Researcher: A proline sits within a helix at this site, unable to donate the usual backbone hydrogen bond. It belongs to our target, a bacterial DUF721 domain-containing protein: MRKFSDQPTPLGDVLRTMANRVKKVDLNIMEEIQALWPSLVEVAVAQSCHPEFVKKQVLIISVPSGAFAQQINLEQESILEGLSVLGDRAPRSLKTTQKP

The starting binder is a nanobody, numbered sequentially along its chain: QVQLQESGGGLVQAGGSLRLSCAASGTTNPIDVMGWYRQAPGKEREFVATIIRDGTALYADSVKGRFTISRDNAKNTVYLQMNSLKPEDTAVYYCAVIVKLNSPFRSVALYWGQGTQVTVSS

How do they meet?

Modeller: The nanobody's CDR3 loop lies across target residues P38 to V41 and the stretch from L74 to V85, while CDR1 and CDR2 touch target L36 and A35. All structures and effects here are computed, not measured. Replacements are in the binder, each set made on the working design, which changes only when I say so.

Researcher: Does D32->E, K100->R, F105->V and S107->P together exceed, match or fall short of the starting design?

Modeller: It far exceeds it in predicted binding and becomes the working design. In CDR1, the longer E32 rests against target S39, which aspartate only grazed. In CDR3, R100 keeps lysine's hydrogen bonds to the target's P38 and V41 backbone and adds S39, plausibly because its guanidinium offers more donors. V105 still touches target L74. P107 trades serine's hydrogen bonds to target E75 and S78 for packing against V41 and E75, and binder P104 gains a backbone bond to target Q71. No single replacement can take the credit.

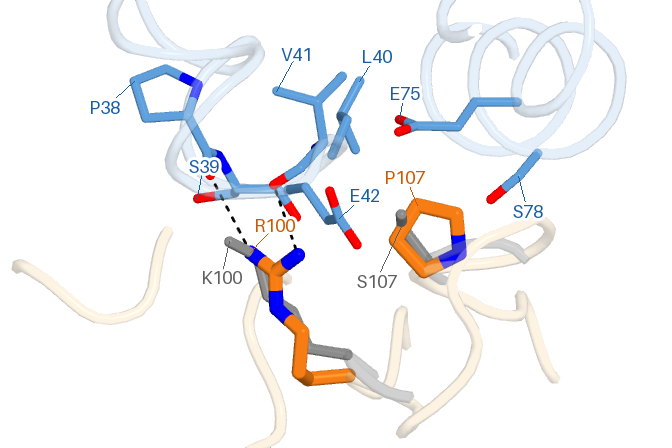
K100->R and S107->P near target P38, S39, V41 and E75, with old side chains gray, new ones orange and target residues blue. In every panel, a dashed line is a polar contact in that particular model; the text follows the consensus of the predictions, so the two can differ.

Researcher: Is binding preserved with I52->T, L58->R, R106->N and V108->T?

Modeller: No, predicted binding drops sharply, leaving no reliable pose. In CDR2, I52 and L58 covered target L36; in CDR3, V108 lay against target L40 and R106 paired with target E77 and E81. Losing both nonpolar cover and salt bridges may be responsible.

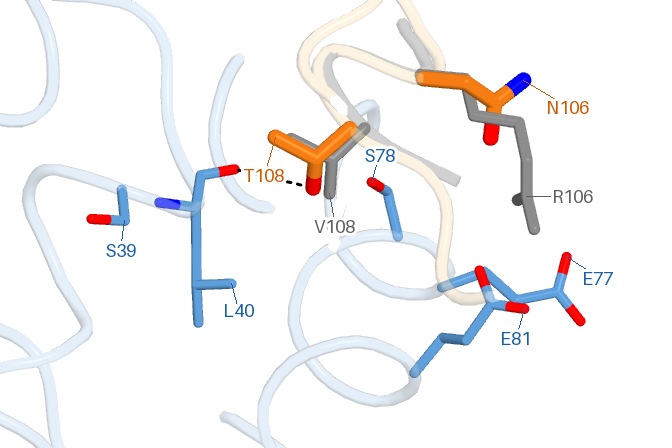
V108->T and R106->N near target L40, E77, S78 and E81.

Researcher: Does I98->V strengthen binding?

Modeller: No, modelled binding gets weaker. CDR3's I98 fits against target L40, G82 and V85. Valine, a carbon shorter, only brushes L40 and V85, probably underfilling the space.

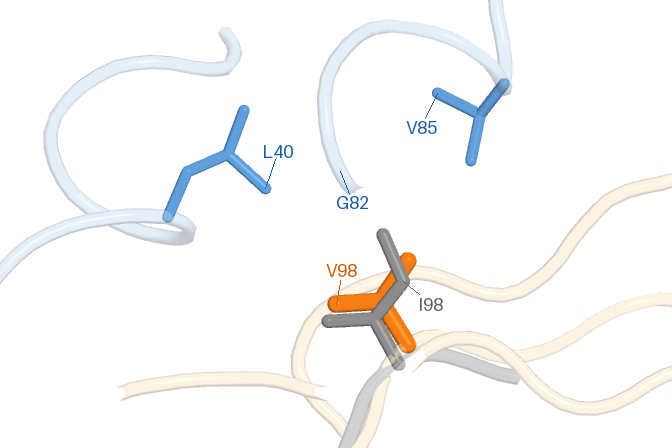
I98->V beside target L40, G82 and V85.

Researcher: Does A57->T loosen the hold?

Modeller: Yes, the predicted hold is reduced. Neither side chain at this CDR2 position consistently touches the target, and binder E32 even gains a hydrogen bond to target S39, so the contacts don't explain it.

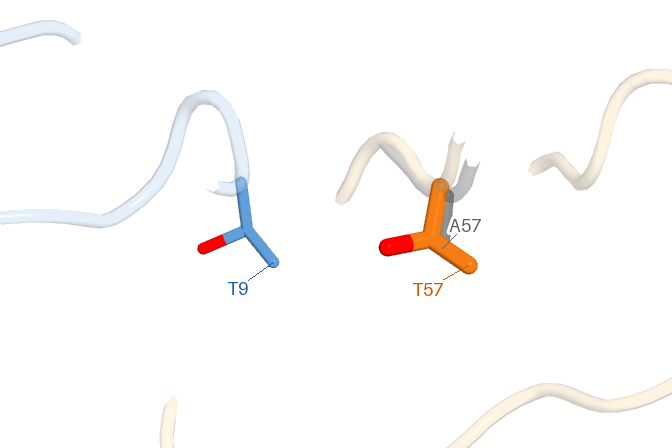
A57->T and target T9, with the old binder laid onto the new pose.

Researcher: Where does the design with E32->P, L58->R, R100->I and P104->W stand?

Modeller: Far short in predicted binding, and it cannot be placed with confidence. Isoleucine cannot make R100's side-chain hydrogen bonds, and moving prolines may reshape both CDR1 and CDR3, but these effects can't be separated.

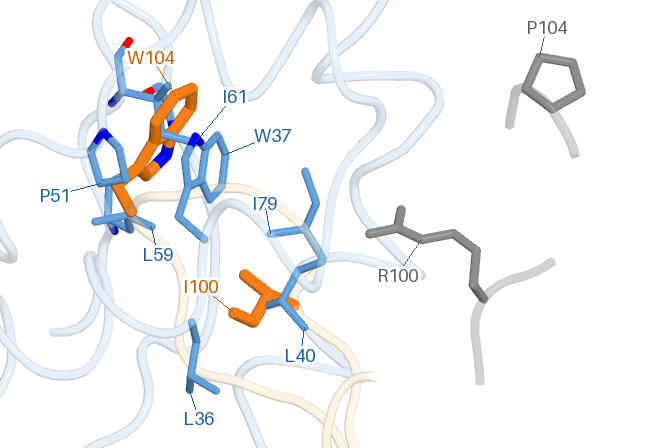
R100->I and P104->W overlaid on the earlier pose, with target L36, W37 and L40.

Researcher: Does binding survive R100->Q alone?

Modeller: No, it is predicted to fall steeply, with no dependable pose. Glutamine is shorter and neutral, so it probably cannot match arginine's bonding to the backbone carbonyls of target P38, S39 and V41.

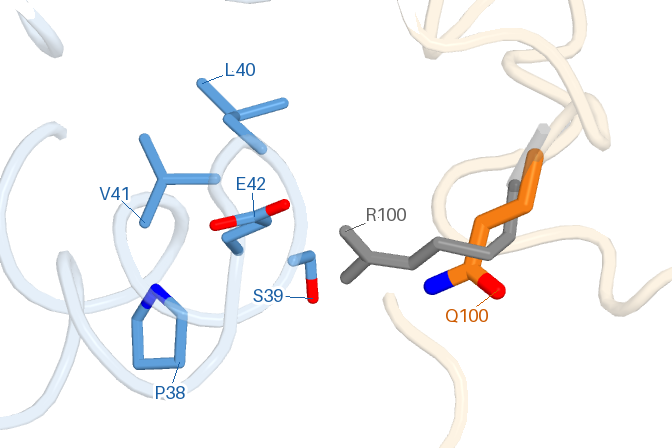
R100->Q overlaid on the earlier pose, near target P38, S39 and V41.

Researcher: Do R100->P and A109->M strengthen binding?

Modeller: No, computed binding is much weaker and the placement uncertain. CDR3's A109 only skimmed target E81, so the likelier cause is proline, which has no donor to offer the target backbone.

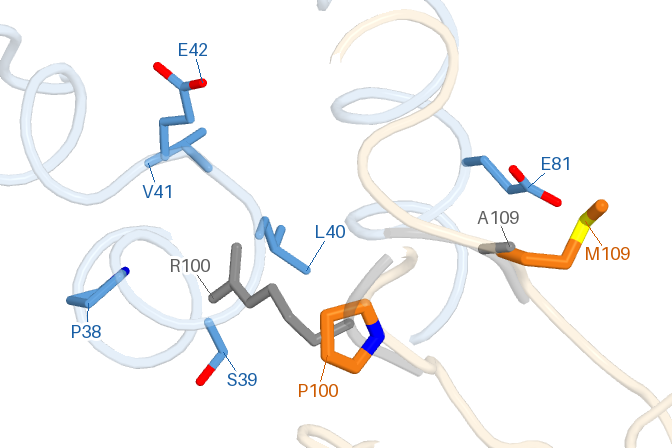
R100->P and A109->M overlaid on the earlier pose, near target S39, V41 and E81.

Researcher: Do E32->D, V33->L, V105->F and P107->I reduce the hold?

Modeller: Yes, greatly, and the prediction settles on no pose. Positions 32 and 105 revert to their starting residues, CDR1's V33 grows where it met target L36, and the proline against target V41 and E75 goes. Any could contribute.

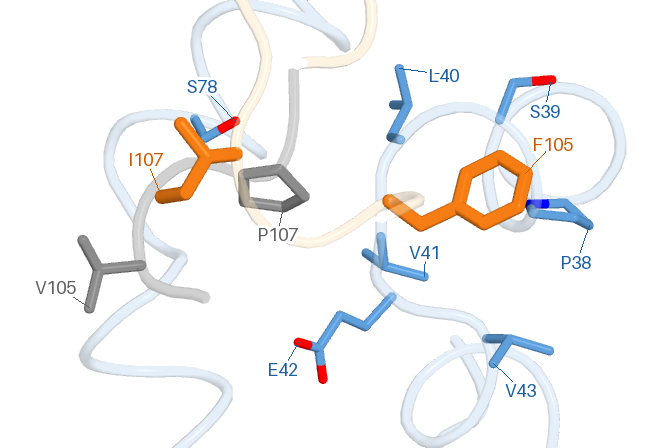
P107->I and V105->F overlaid on the earlier pose, near target V41, E42 and S78.

Researcher: How does I98->S, P104->Y, V105->Y and R106->N compare with the working design?

Modeller: It falls far short in modelled binding, without a trustworthy pose. Serine likely leaves target L40 and V85 less covered, asparagine cannot form R106's salt bridges, and the tyrosines may crowd target Q71 and L74.

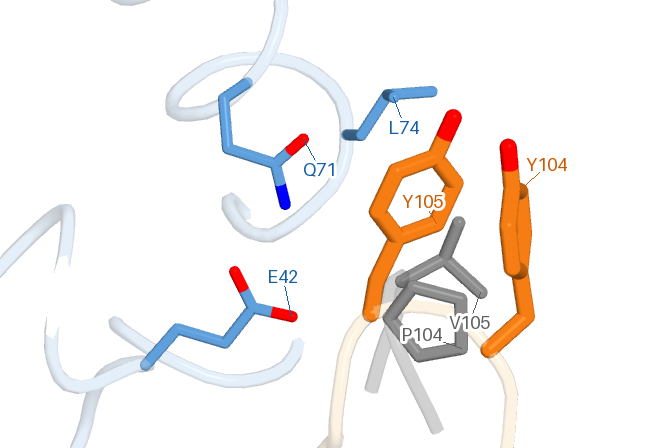
V105->Y and P104->Y overlaid on the earlier pose, near target Q71 and L74.

Researcher: Is binding preserved with L110->I?

Modeller: No, it is predicted to decline. Either CDR3 side chain leans on target E81, and binder P107 adds contact with target E42. Branching nearer the backbone may suit the loop less, but the contacts show no clear cause.

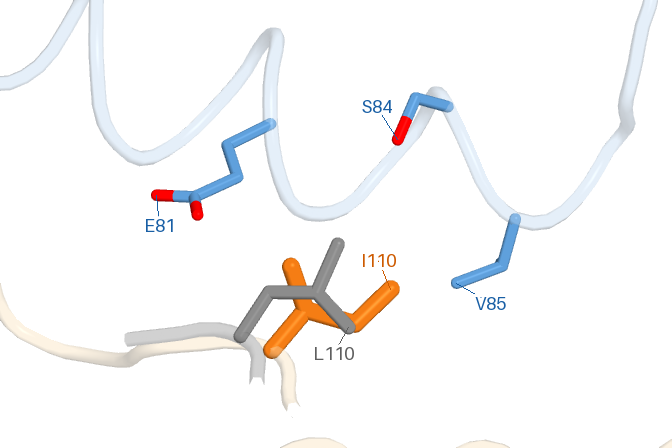
L110->I beside target E81, S84 and V85.

Researcher: Does I52->Y strengthen binding?

Modeller: No, predicted binding weakens greatly, and no convincing pose emerges. Isoleucine sits against target A35 and L36, where a tyrosine ring is probably too bulky.

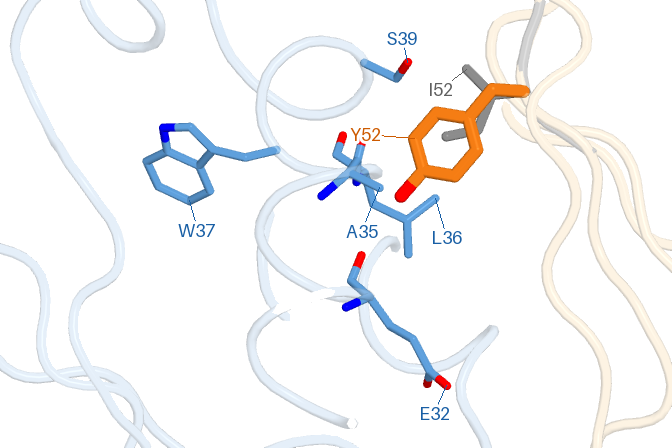
I52->Y overlaid on the earlier pose, near target A35 and L36.

Researcher: Do I52->E, R100->M, V105->H and V108->Y loosen the hold?

Modeller: Yes, the modelled hold is far weaker and the pose unresolved. Plausible causes include a charge facing target A35 and L36, methionine's lack of donors, and larger rings where valines met target L74 and L40.

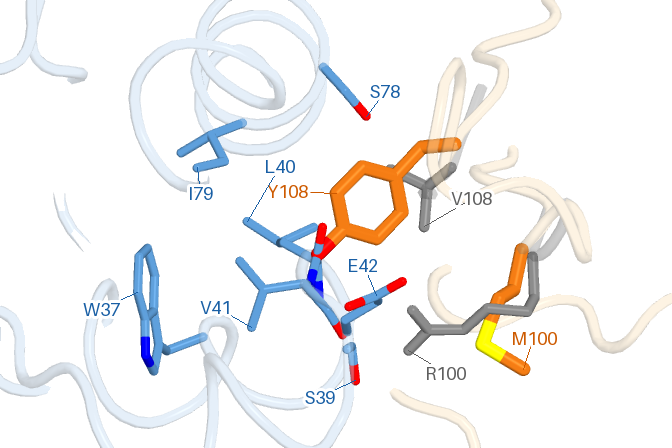
V108->Y and R100->M overlaid on the earlier pose, near target S39, L40 and S78.

Researcher: Does E32->L, V33->N, I98->L and L110->P match the working design?

Modeller: It falls well short in predicted binding, again without a secure placement. Asparagine brings a polar group to target L36, and proline may distort CDR3 beside target E81, though neither is isolated.

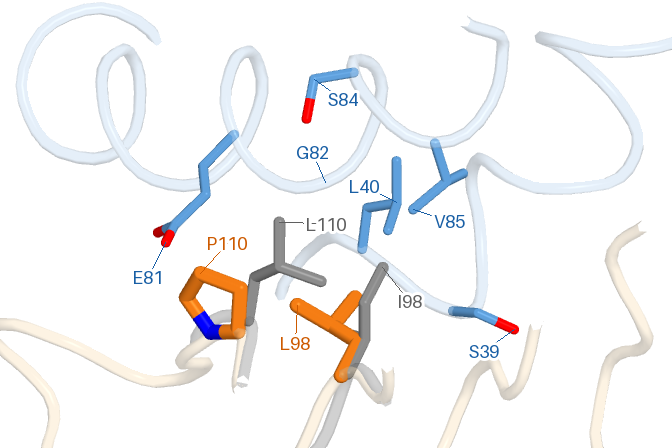
I98->L and L110->P overlaid on the earlier pose, near target L40, E81 and V85.

Researcher: Is binding preserved with I98->V and A109->R?

Modeller: Preserved and improved, the prediction says, so this becomes the working design. V98 only brushes target L40, G82 and V85, and it was unfavorable alone, which points to R109. Its charge may complement target E81, although it merely grazes that residue, as alanine did. Binder L110 also gains a backbone hydrogen bond to target E81.

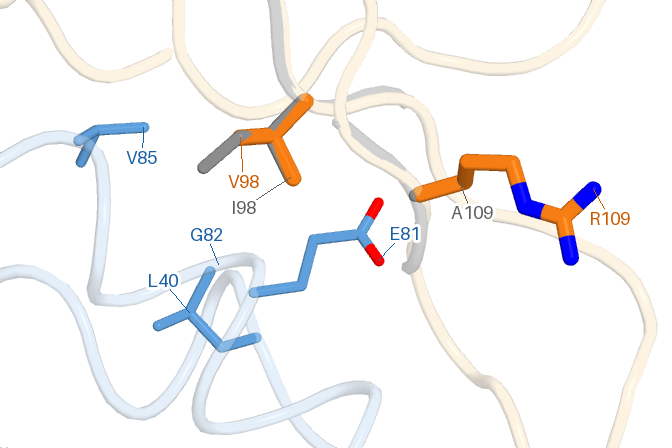
I98->V and A109->R near target L40, E81 and V85, with the old binder laid onto the new pose.

Researcher: Does L58->I strengthen binding?

Modeller: Yes, predicted binding strengthens, and this is now the working design. Isoleucine keeps leucine's contact with the target's E32 and also reaches target L86, suggesting a better nonpolar fit. The binder's own E32 gains a hydrogen bond to target S39.

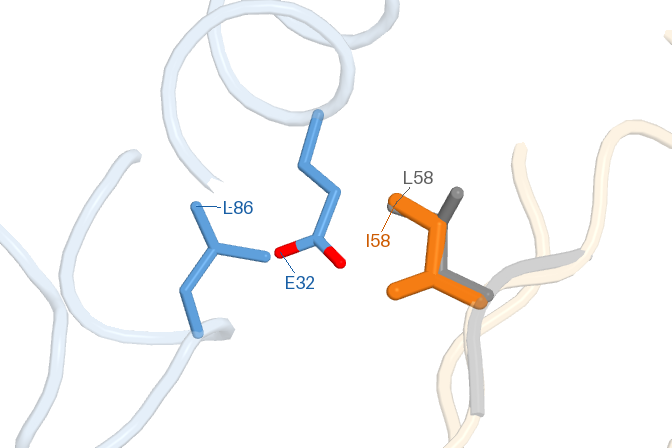
L58->I beside target E32 and L86.

Researcher: Do V33->Y, V98->L, P107->N and L110->H reduce the hold?

Modeller: Yes, the predicted hold is much reduced, despite new hydrogen bonds: Y33 to target G82, N107 to target L40 and S78, and H110 to target E81. L98 touches target G82. But proline's packing on target V41, E42 and E75 goes, binder F47 and I58 leave target L86, and binder P104 releases target Q71. Those losses may outweigh the gains.

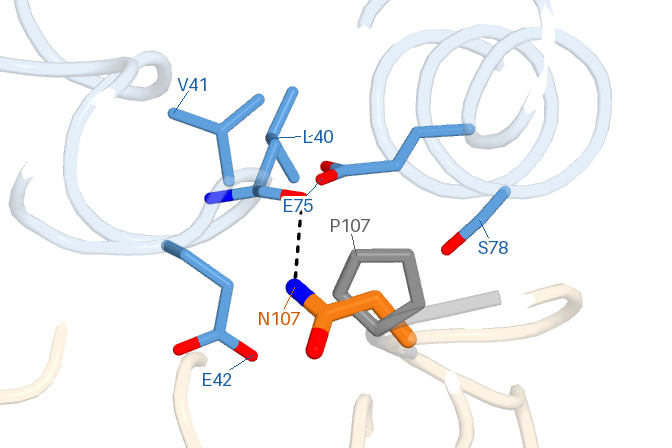
P107->N near target L40, V41, E75 and S78.

Researcher: Where do P107->K and V108->K leave binding?

Modeller: Far below the working design in the prediction, with no credible pose. Acidic target residues are nearby, but lysines probably can't reproduce the compact fit against target V41 and L40.

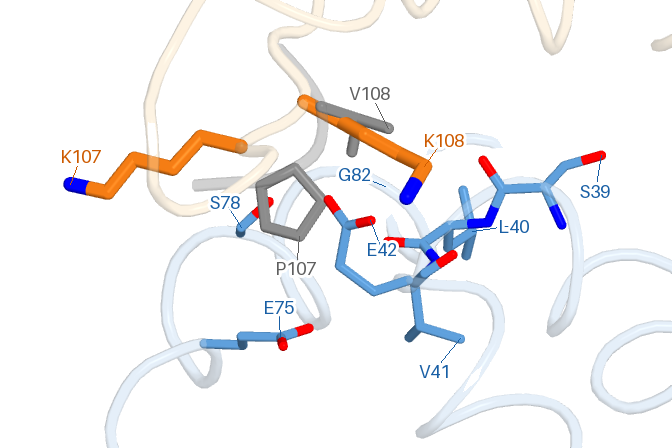
V108->K and P107->K overlaid on the earlier pose, near target L40, V41 and E75.

Researcher: Does binding survive T28->S, E32->D, P107->L and R109->A?

Modeller: No, computed binding falls heavily and the pose is uncertain. CDR1's T28 had no consistent contact. Shortening binder E32 may break its bond to target S39, leucine may loosen the loop, and alanine removes the charge near target E81.

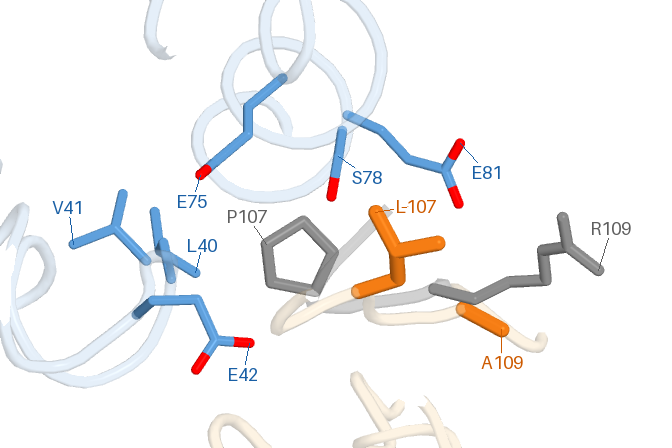
P107->L and R109->A overlaid on the earlier pose, near target V41, E75 and E81.

Researcher: Do S103->V and V108->T strengthen binding?

Modeller: No, predicted binding is much weaker, and the nanobody shifts. CDR3's S103 only grazed target E42, whereas V108 touched target L40 and bonded through its backbone to target S78. Neither new residue keeps a stable contact, and binder E32 and I52 lose their grip too. Threonine's hydroxyl may suit L40 poorly, though it isn't tested alone.

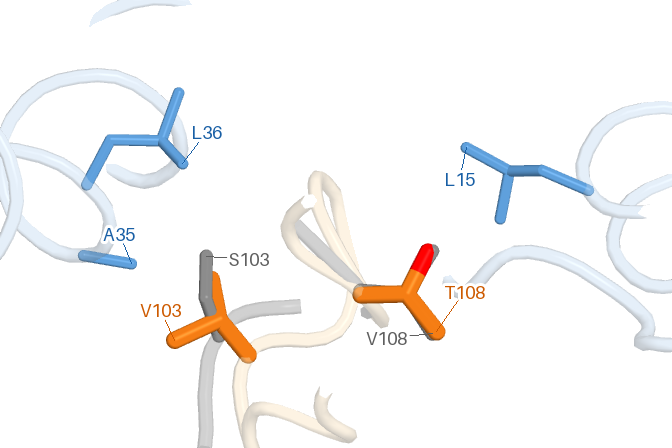
V108->T and S103->V with target L15, A35 and L36, the old binder laid onto the new pose.

Researcher: Which design is best overall?

Modeller: The one carrying D32->E, L58->I, I98->V, K100->R, F105->V, S107->P and A109->R, predicted to bind far better than the start: QVQLQESGGGLVQAGGSLRLSCAASGTTNPIEVMGWYRQAPGKEREFVATIIRDGTAIYADSVKGRFTISRDNAKNTVYLQMNSLKPEDTAVYYCAVVVRLNSPVRPVRLYWGQGTQVTVSS

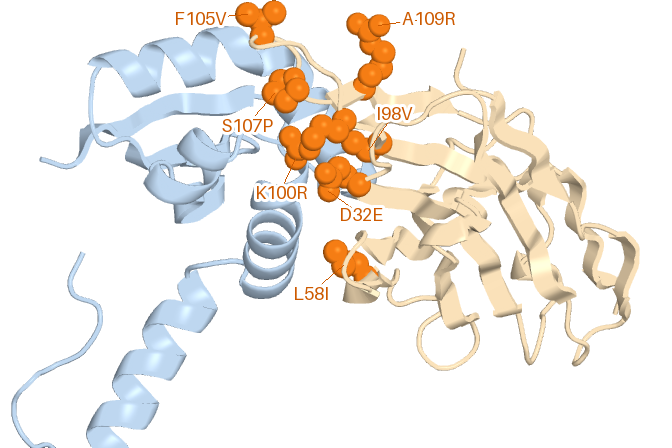
The final complex, target pale blue and binder pale orange, with side chains that differ from the start as orange spheres.

Researcher: What does this target want from a binder?

Modeller: The predictions favor arginine at binder position 100, bonding to the target backbone around P38, and compact nonpolar side chains nearby: I52 and V33 on target L36, I58 on target L86, and V108 on target L40. Binder R106 and R109 offer positive charge near target E81, with L110 alongside. Binder E32, V105 and P107 belong to the favored combination, though none is isolated.

The predictions disfavor a neutral residue at 100, tyrosine at 52, threonine at 57, isoleucine at 110, and shrinking 98 on its own. Designs with polar or bulky residues at 108 also fare poorly, always alongside other replacements, and extra hydrogen bonds are no guarantee of a gain when packing is lost.